Client: The target is a bacterial phospholipase D-like domain-containing protein.
Target sequence: MESTSKDTEKLKENKERIEEIFEIFKPEESKNKYIFYKGQIYDAFKLLVELIKDAKDKIVLVDNYIDIETLNILCKKNINVEVIIFGSNKLKLSKIDINKFNKQYPKLELRLTDDFHDRFLVIDDEIVYHIGASVKDAGRKTFAISKWEDKDIIDTLINKLK
Starting binder: SELEAVLAKLGELYPIFSEILPVFEQVLYEGIPFEDRSEERKAEIREQHRRFREADAYFERVLAELDAVMKRRREEARRQ

Consultant: Every structure and every binding effect discussed here is computed, not measured, and could be wrong.

Client: The first candidate makes two swaps in the binder: phenylalanine 24 to histidine in helix 1, and leucine 63 to isoleucine in helix 2. How does it fare?

Consultant: It shows a predicted loss, so the parent sequence stays as it was. In the parent, the binder's Phe24 lies against Thr4, Asp7, Thr8 and Leu11 on a target helix. His24 keeps only Leu11. Ile63 now rests on the target's Arg17, where Leu63 made only marginal contact with Arg17 and Ile21. The binder also shifts in its pose, and His49 loses its contacts with Asp7, including a hydrogen bond. A likely reason is that histidine, smaller and more polar than phenylalanine, fills this patch less well. The two swaps came together, though, so neither can be blamed alone.

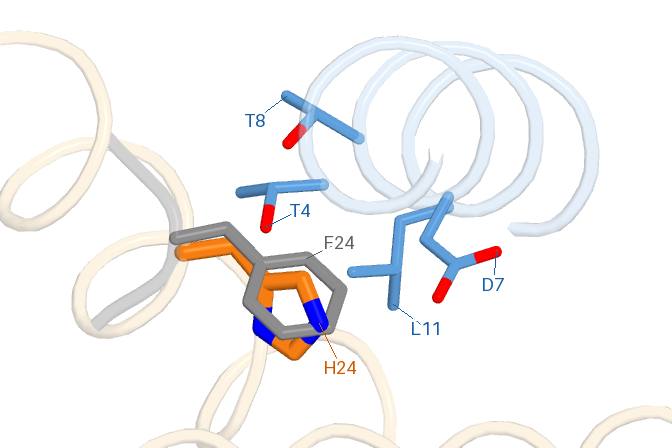
Phenylalanine 24 to histidine, with the old side chain in gray, the new one in orange and the target's Thr4, Asp7, Thr8 and Leu11 in blue. The close-ups each come from a single predicted structure, whose polar contacts are dashed; a bond that most other predictions lack is treated as absent in the text.

Client: Next, a single swap in helix 2: arginine 53 to asparagine. What happens?

Consultant: Predicted affinity is essentially unchanged, and the swap is not carried forward. Arg53 forms salt bridges with two acidic target residues, Glu2 and Asp7. Asn53 has no charge to offer and just grazes Asp7. Losing two charge pairs at no predicted cost suggests that they contribute little here, perhaps because such pairs are easily replaced by water at a protein's surface.

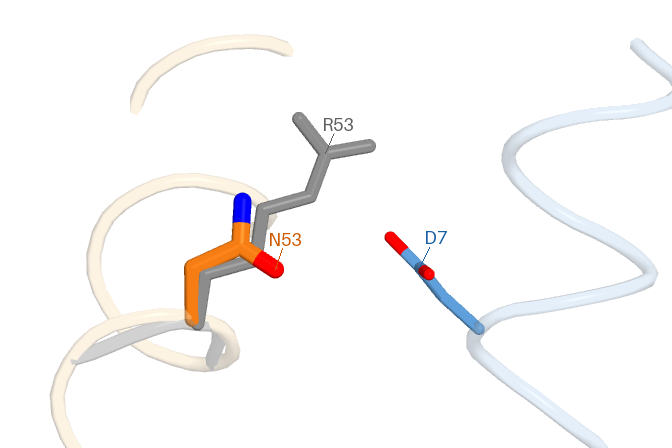
Arginine 53 to asparagine, shown with the target's Asp7.

Client: The third candidate combines leucine 10 to alanine in helix 1 with aspartate 56 to glutamate in helix 2. Is it better or worse?

Consultant: Worse: there is a predicted loss, and the parent sequence remains unchanged. Leu10 sits among Ile18, Ile21 and Phe22, a greasy stretch of the target's helix. Ala10 retains only slight contact with Ile18 and Phe22. At the other site, Asp56 pairs with the target's Lys10 and hydrogen-bonds to Asn14, whereas Glu56 hardly meets either, even though it carries the same charge. The pose moves too, and the binder's Glu60 loses its own salt bridge with Lys10. Alanine's small side chain probably leaves part of the greasy stretch uncovered, but the share of the loss due to each swap is unknown.

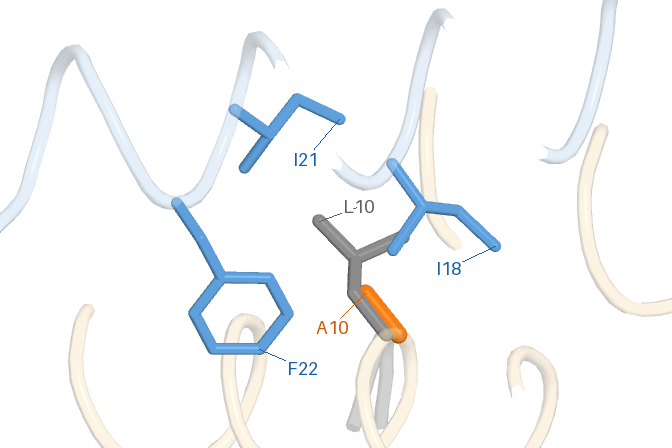
Leucine 10 to alanine, shown with the target's Ile18, Ile21 and Phe22.

Client: Then valine 27 to isoleucine in helix 1, together with phenylalanine 59 to leucine in helix 2. Does the pair change anything?

Consultant: Hardly: predicted affinity stays about level, and neither swap is kept. Ile27 touches the target's Thr4 just as Val27 does. Phe59 covers Asn14, Arg17 and Ile18, and Leu59 holds on to Asn14 and Ile18 while giving up Arg17. Elsewhere, the binder's Tyr14 picks up Gln40. Both swaps exchange one hydrophobic side chain for another, which may be why so little changes.

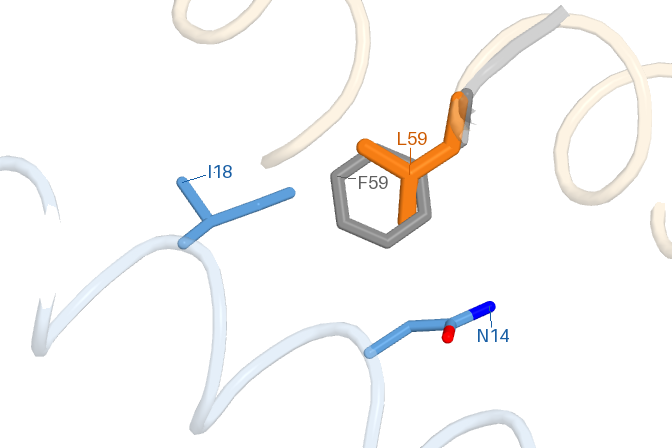
Phenylalanine 59 to leucine, shown with the target's Asn14 and Ile18.

Client: Now one swap in helix 1: glutamate 25 to leucine. It removes a charge. What is the effect?

Consultant: A large predicted gain, so this candidate becomes the new parent sequence, with Leu25 carried forward. Glu25 forms a salt bridge with the target's Lys12. Leu25 gives that up and instead settles against Asp118 and Trp148, both in target loops. Nearby, the binder's Pro22 reaches Ile153, and the side chain of Gln26 hydrogen-bonds to the backbone of Asp152. Tyr14 also gains Ile35. As the only swap, it can be credited with the result. The likely reason is that a greasy side chain suits Trp148 better than a charged one does.

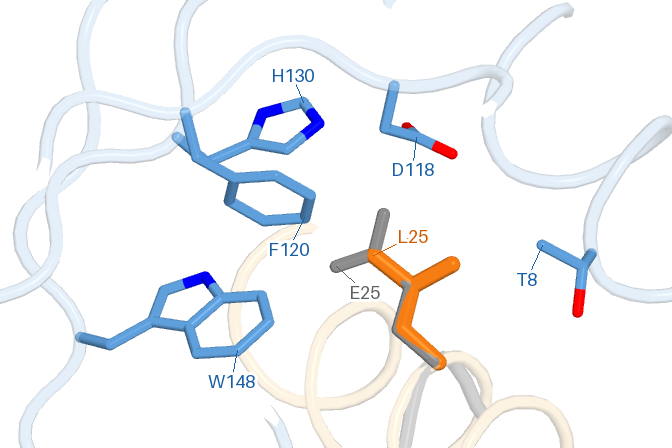
Glutamate 25 to leucine, shown with the target's Thr8, Asp118, Phe120, His130 and Trp148.

Client: From that parent, the next candidate has tyrosine 14 to serine and leucine 25 to lysine, both in helix 1. Where does it land?

Consultant: Far lower in predicted affinity, so the parent sequence stands. Tyr14 touches Lys15, Ile18, Glu19 and Ile35, with a hydrogen bond to Glu19; Ser14 is left with Ile18 alone. Lys25 loses Asp118 and Trp148 and comes only faintly near the target's Lys12. Pro22 drops both Trp148 and Ile153, and Gln26 loses its bond to the Asp152 backbone. The one addition is Leu7 meeting Phe22. Lysine beside another lysine is probably unfavorable, since like charges repel, but the serine swap may matter just as much.

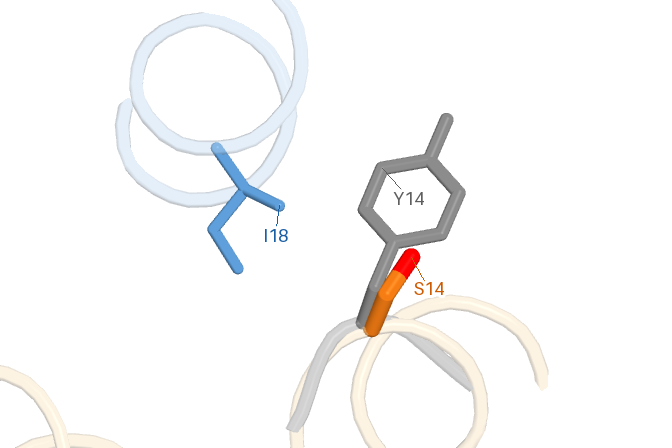
Tyrosine 14 to serine, shown with the target's Ile18.

Client: Serine 18 to tryptophan in helix 1 comes with leucine 63 to phenylalanine in helix 2. Both side chains get bigger. Does that help or hurt?

Consultant: There is a predicted gain, and both swaps are carried into the new parent sequence. Ser18 makes one hydrogen bond, to the target's Lys15. Trp18 covers Lys15 and extends to His130, Ala144 and Ser146, a region of strand and loop. Leu63 has only weak contact with Arg17 and Ile21, while Phe63 lies firmly against both. Around them, Tyr14 gains Phe22, Leu21 gains His130, and Glu60 adds a salt bridge with Arg17. Larger aromatic side chains presumably bury more of the target's surface, though the predictions do not show how the gain divides between the two.

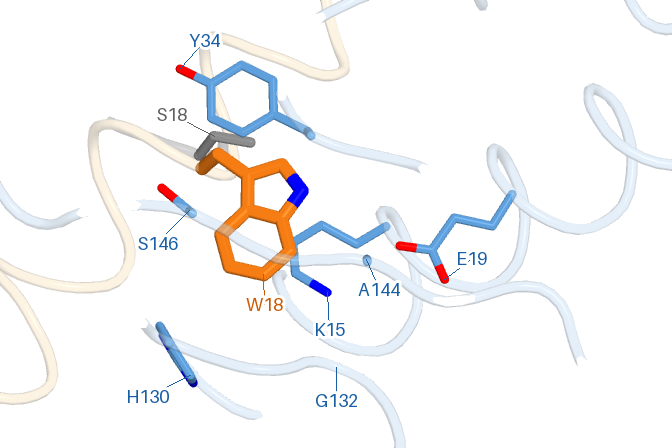
Serine 18 to tryptophan, shown with the target's Lys15, Glu19, Tyr34, His130, Gly132, Ala144 and Ser146.

Client: What about proline 22 to glycine in helix 1 with phenylalanine 52 to leucine in helix 2?

Consultant: This brings a large predicted loss, and the parent sequence is kept. In the parent, Pro22 touches Trp148 and Ile153, and Phe52 covers Asp7, Lys10 and Leu11. For the candidate, the model does not settle on a reliable arrangement, so there are no new contacts to interpret. Glycine has no side chain with which to replace proline's contacts, which may be part of the problem. The leucine swap could equally be responsible.

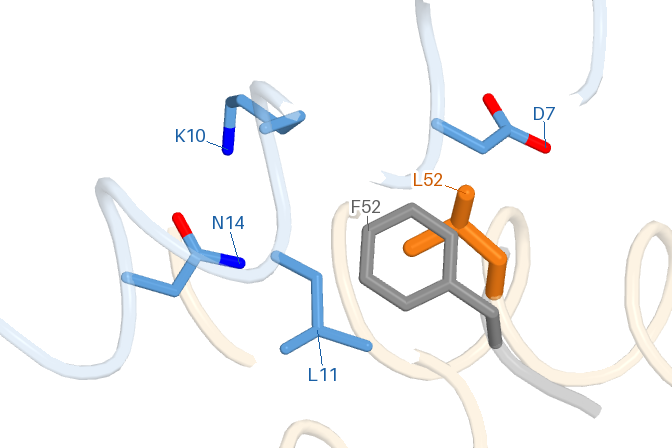
Phenylalanine 52 to leucine, shown with the target's Asp7, Lys10, Leu11 and Asn14.

Client: Position 24 comes up again, this time alone: phenylalanine 24 to asparagine. What is the verdict?

Consultant: No real change in predicted affinity, and Phe24 stays in the parent sequence. Asn24 keeps Thr4 and hydrogen-bonds to Thr8, but loses Asp7 and Leu11. His49 also gives up its contacts with Asp7 and its packing against Thr4. The lost contacts alone would suggest a penalty. Perhaps the new polar bond to Thr8 makes up for some of them. The result also cautions against blaming the earlier histidine candidate on position 24 alone.

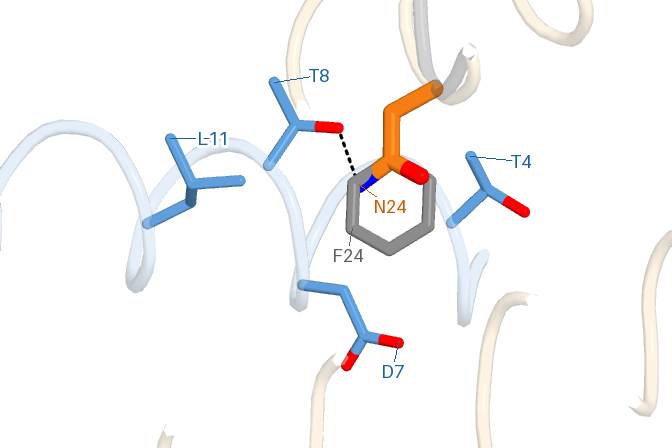
Phenylalanine 24 to asparagine, shown with the target's Thr4, Asp7, Thr8 and Leu11.

Client: Two more swaps in helix 1: alanine 8 to tyrosine and tyrosine 29 to leucine. How do they do?

Consultant: They give a predicted loss, and neither is adopted. Tyr29 lies against Phe116, Phe120, Leu157 and Lys160. Leu29 keeps most of that set, loses Phe120, and gains Thr156 as well as a hydrogen bond from its own backbone to Lys160. At position 8, alanine has only slight contact with Glu29 of the target, and tyrosine does no better with Lys31. Leu7 also loses Pro27. Leucine lacks the aromatic ring that may suit the two phenylalanines, but the swap at position 8 clouds the reading.

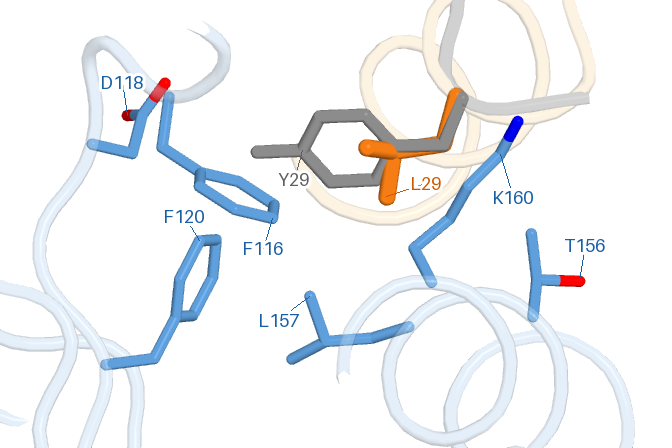
Tyrosine 29 to leucine, shown with the target's Phe116, Asp118, Phe120, Thr156, Leu157 and Lys160.

Client: Tyrosine 29 to lysine, then, with nothing else altered?

Consultant: Predicted affinity is far lower, and the parent sequence holds. Lys29 makes no lasting contact with the target, so all four of Tyr29's partners are lost. The pose shifts, and contacts disappear elsewhere: Leu7 with Pro27, Tyr14 with Ile35, and Trp18 with His130. With a single swap, the loss can be assigned to position 29. A charged side chain is probably a poor match for a site lined by Phe116, Phe120 and Leu157.

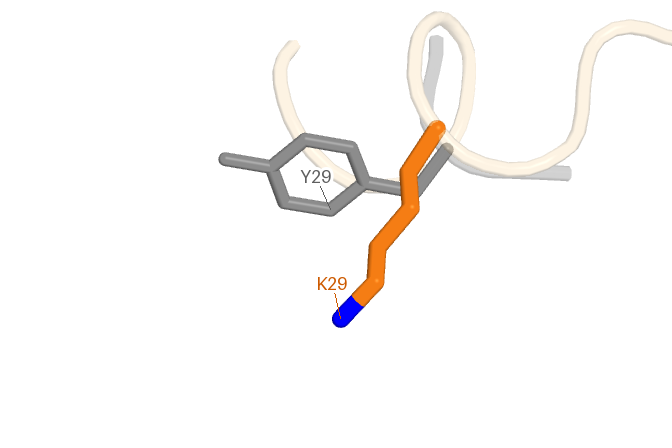
Tyrosine 29 to lysine, with no target residue close enough to be drawn.

Client: And the opposite charge, tyrosine 29 to glutamate? The target has Lys160 nearby.

Consultant: Again a large predicted loss, and the swap is dropped. Glu29 could in principle pair with Lys160, yet it finds no stable partner on the target. The same three contacts vanish elsewhere, at Leu7, Tyr14 and Trp18. Since either charge fails here, the likely problem is charge itself in a greasy site, not its sign.

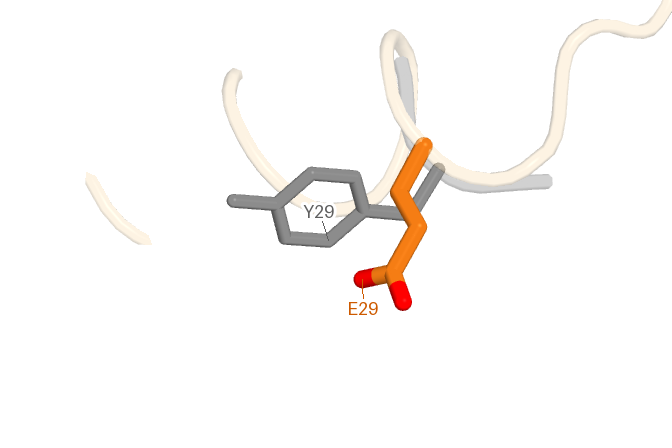
Tyrosine 29 to glutamate, with no target residue close enough to be drawn.

Client: Next is phenylalanine 17 to glutamine with tyrosine 29 to valine, both in helix 1. Valine at least is uncharged.

Consultant: The predicted loss is large all the same, and the parent sequence is unchanged. Val29 touches Thr156 and Lys160, with a backbone hydrogen bond to Lys160, but misses Phe116, Phe120 and Leu157. Gln17 keeps Leu11 and Lys15 and loses Asn14 and Ile18. Valine is probably too small to replace tyrosine's contacts, though the glutamine swap may share the blame.

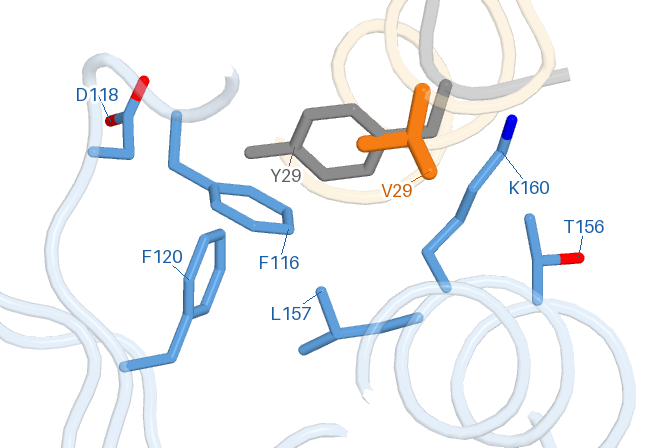
Tyrosine 29 to valine, shown with the target's Phe116, Asp118, Phe120, Thr156, Leu157 and Lys160.

Client: Leucine 10 to glutamate in helix 1, along with phenylalanine 52 to leucine in helix 2?

Consultant: Much lower predicted affinity, so both are discarded. The model again finds no dependable arrangement, leaving only the parent's contacts to reason from: Leu10 with Ile18, Ile21 and Phe22, and Phe52 with Asp7, Lys10 and Leu11. A negative charge among those hydrophobic residues is a plausible cause. Phe52 to leucine has now appeared in two failing pairs, which raises suspicion but does not isolate its effect.

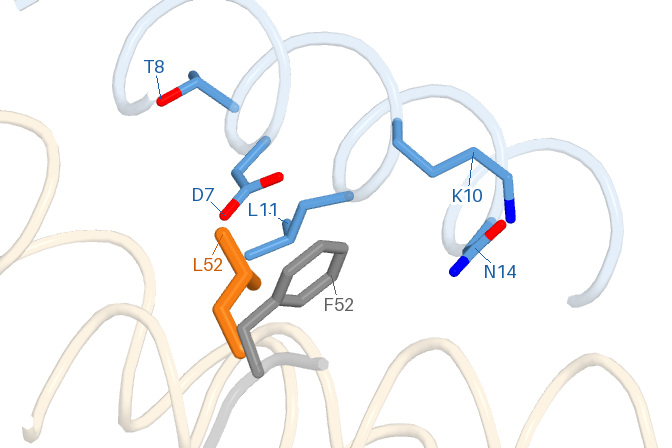
Phenylalanine 52 to leucine, shown with the target's Asp7, Thr8, Lys10, Leu11 and Asn14.

Client: And phenylalanine 59 to leucine, by itself this time?

Consultant: Predicted affinity barely moves, and Phe59 remains. As before, Leu59 keeps Asn14 and Ile18 and loses Arg17. Asp56 also loses its packing against Lys10. Leucine is still hydrophobic, which may be enough at this position.

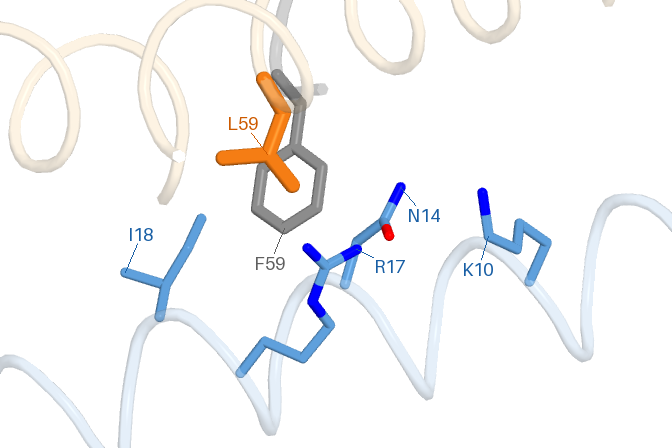
Phenylalanine 59 to leucine, shown with the target's Lys10, Asn14, Arg17 and Ile18.

Client: Which sequence is the overall best, and how does it differ from the start?

Consultant: It is the parent sequence carrying Trp18, Leu25 and Phe63, with a large predicted gain over the starting binder and a confidently modelled interface.
Final binder: SELEAVLAKLGELYPIFWEILPVFLQVLYEGIPFEDRSEERKAEIREQHRRFREADAYFERVFAELDAVMKRRREEARRQ

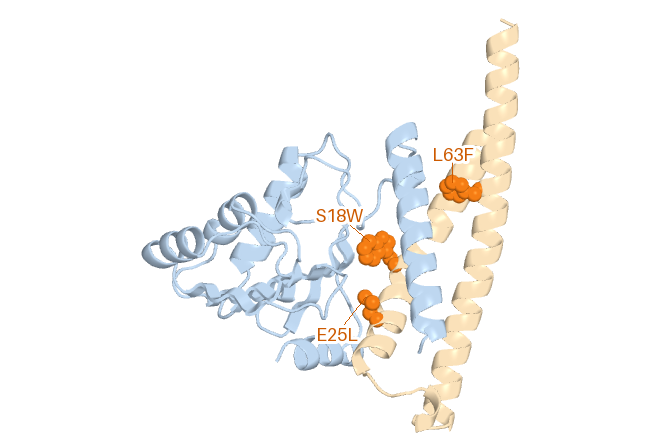
The whole final complex, with the target in pale blue, the binder in pale orange and the side chains that differ from the start as orange spheres.

Client: So what does this target want from a binder?

Consultant: The predictions favor a broad hydrophobic face on helix 1, supported by helix 2. Position 29 is the clearest case: keep tyrosine, which meets Phe116, Phe120 and Leu157, and avoid either charge. Leucine and valine also fall short there, though each was tried with another swap. Position 25 favors leucine over glutamate, facing Trp148; lysine looks poor, with the doubt that Tyr14 changed too.

Large aromatics at 18 and 63 are favored as a pair. Position 10 appears to need a sizeable hydrophobic side chain among Ile18, Ile21 and Phe22, since alanine and glutamate both came with losses, if never alone. It is prudent to keep Tyr14, Phe17, Pro22 and Phe52 as well, although their individual effects remain untested.

Other positions are more forgiving. Phe59 can become leucine, Arg53 can become asparagine, and Phe24 can become asparagine with little predicted change. A contact that looks good is therefore not always one that matters. What the predictions favor most is filling the greasy sites with side chains of the right size, and keeping charges out of them.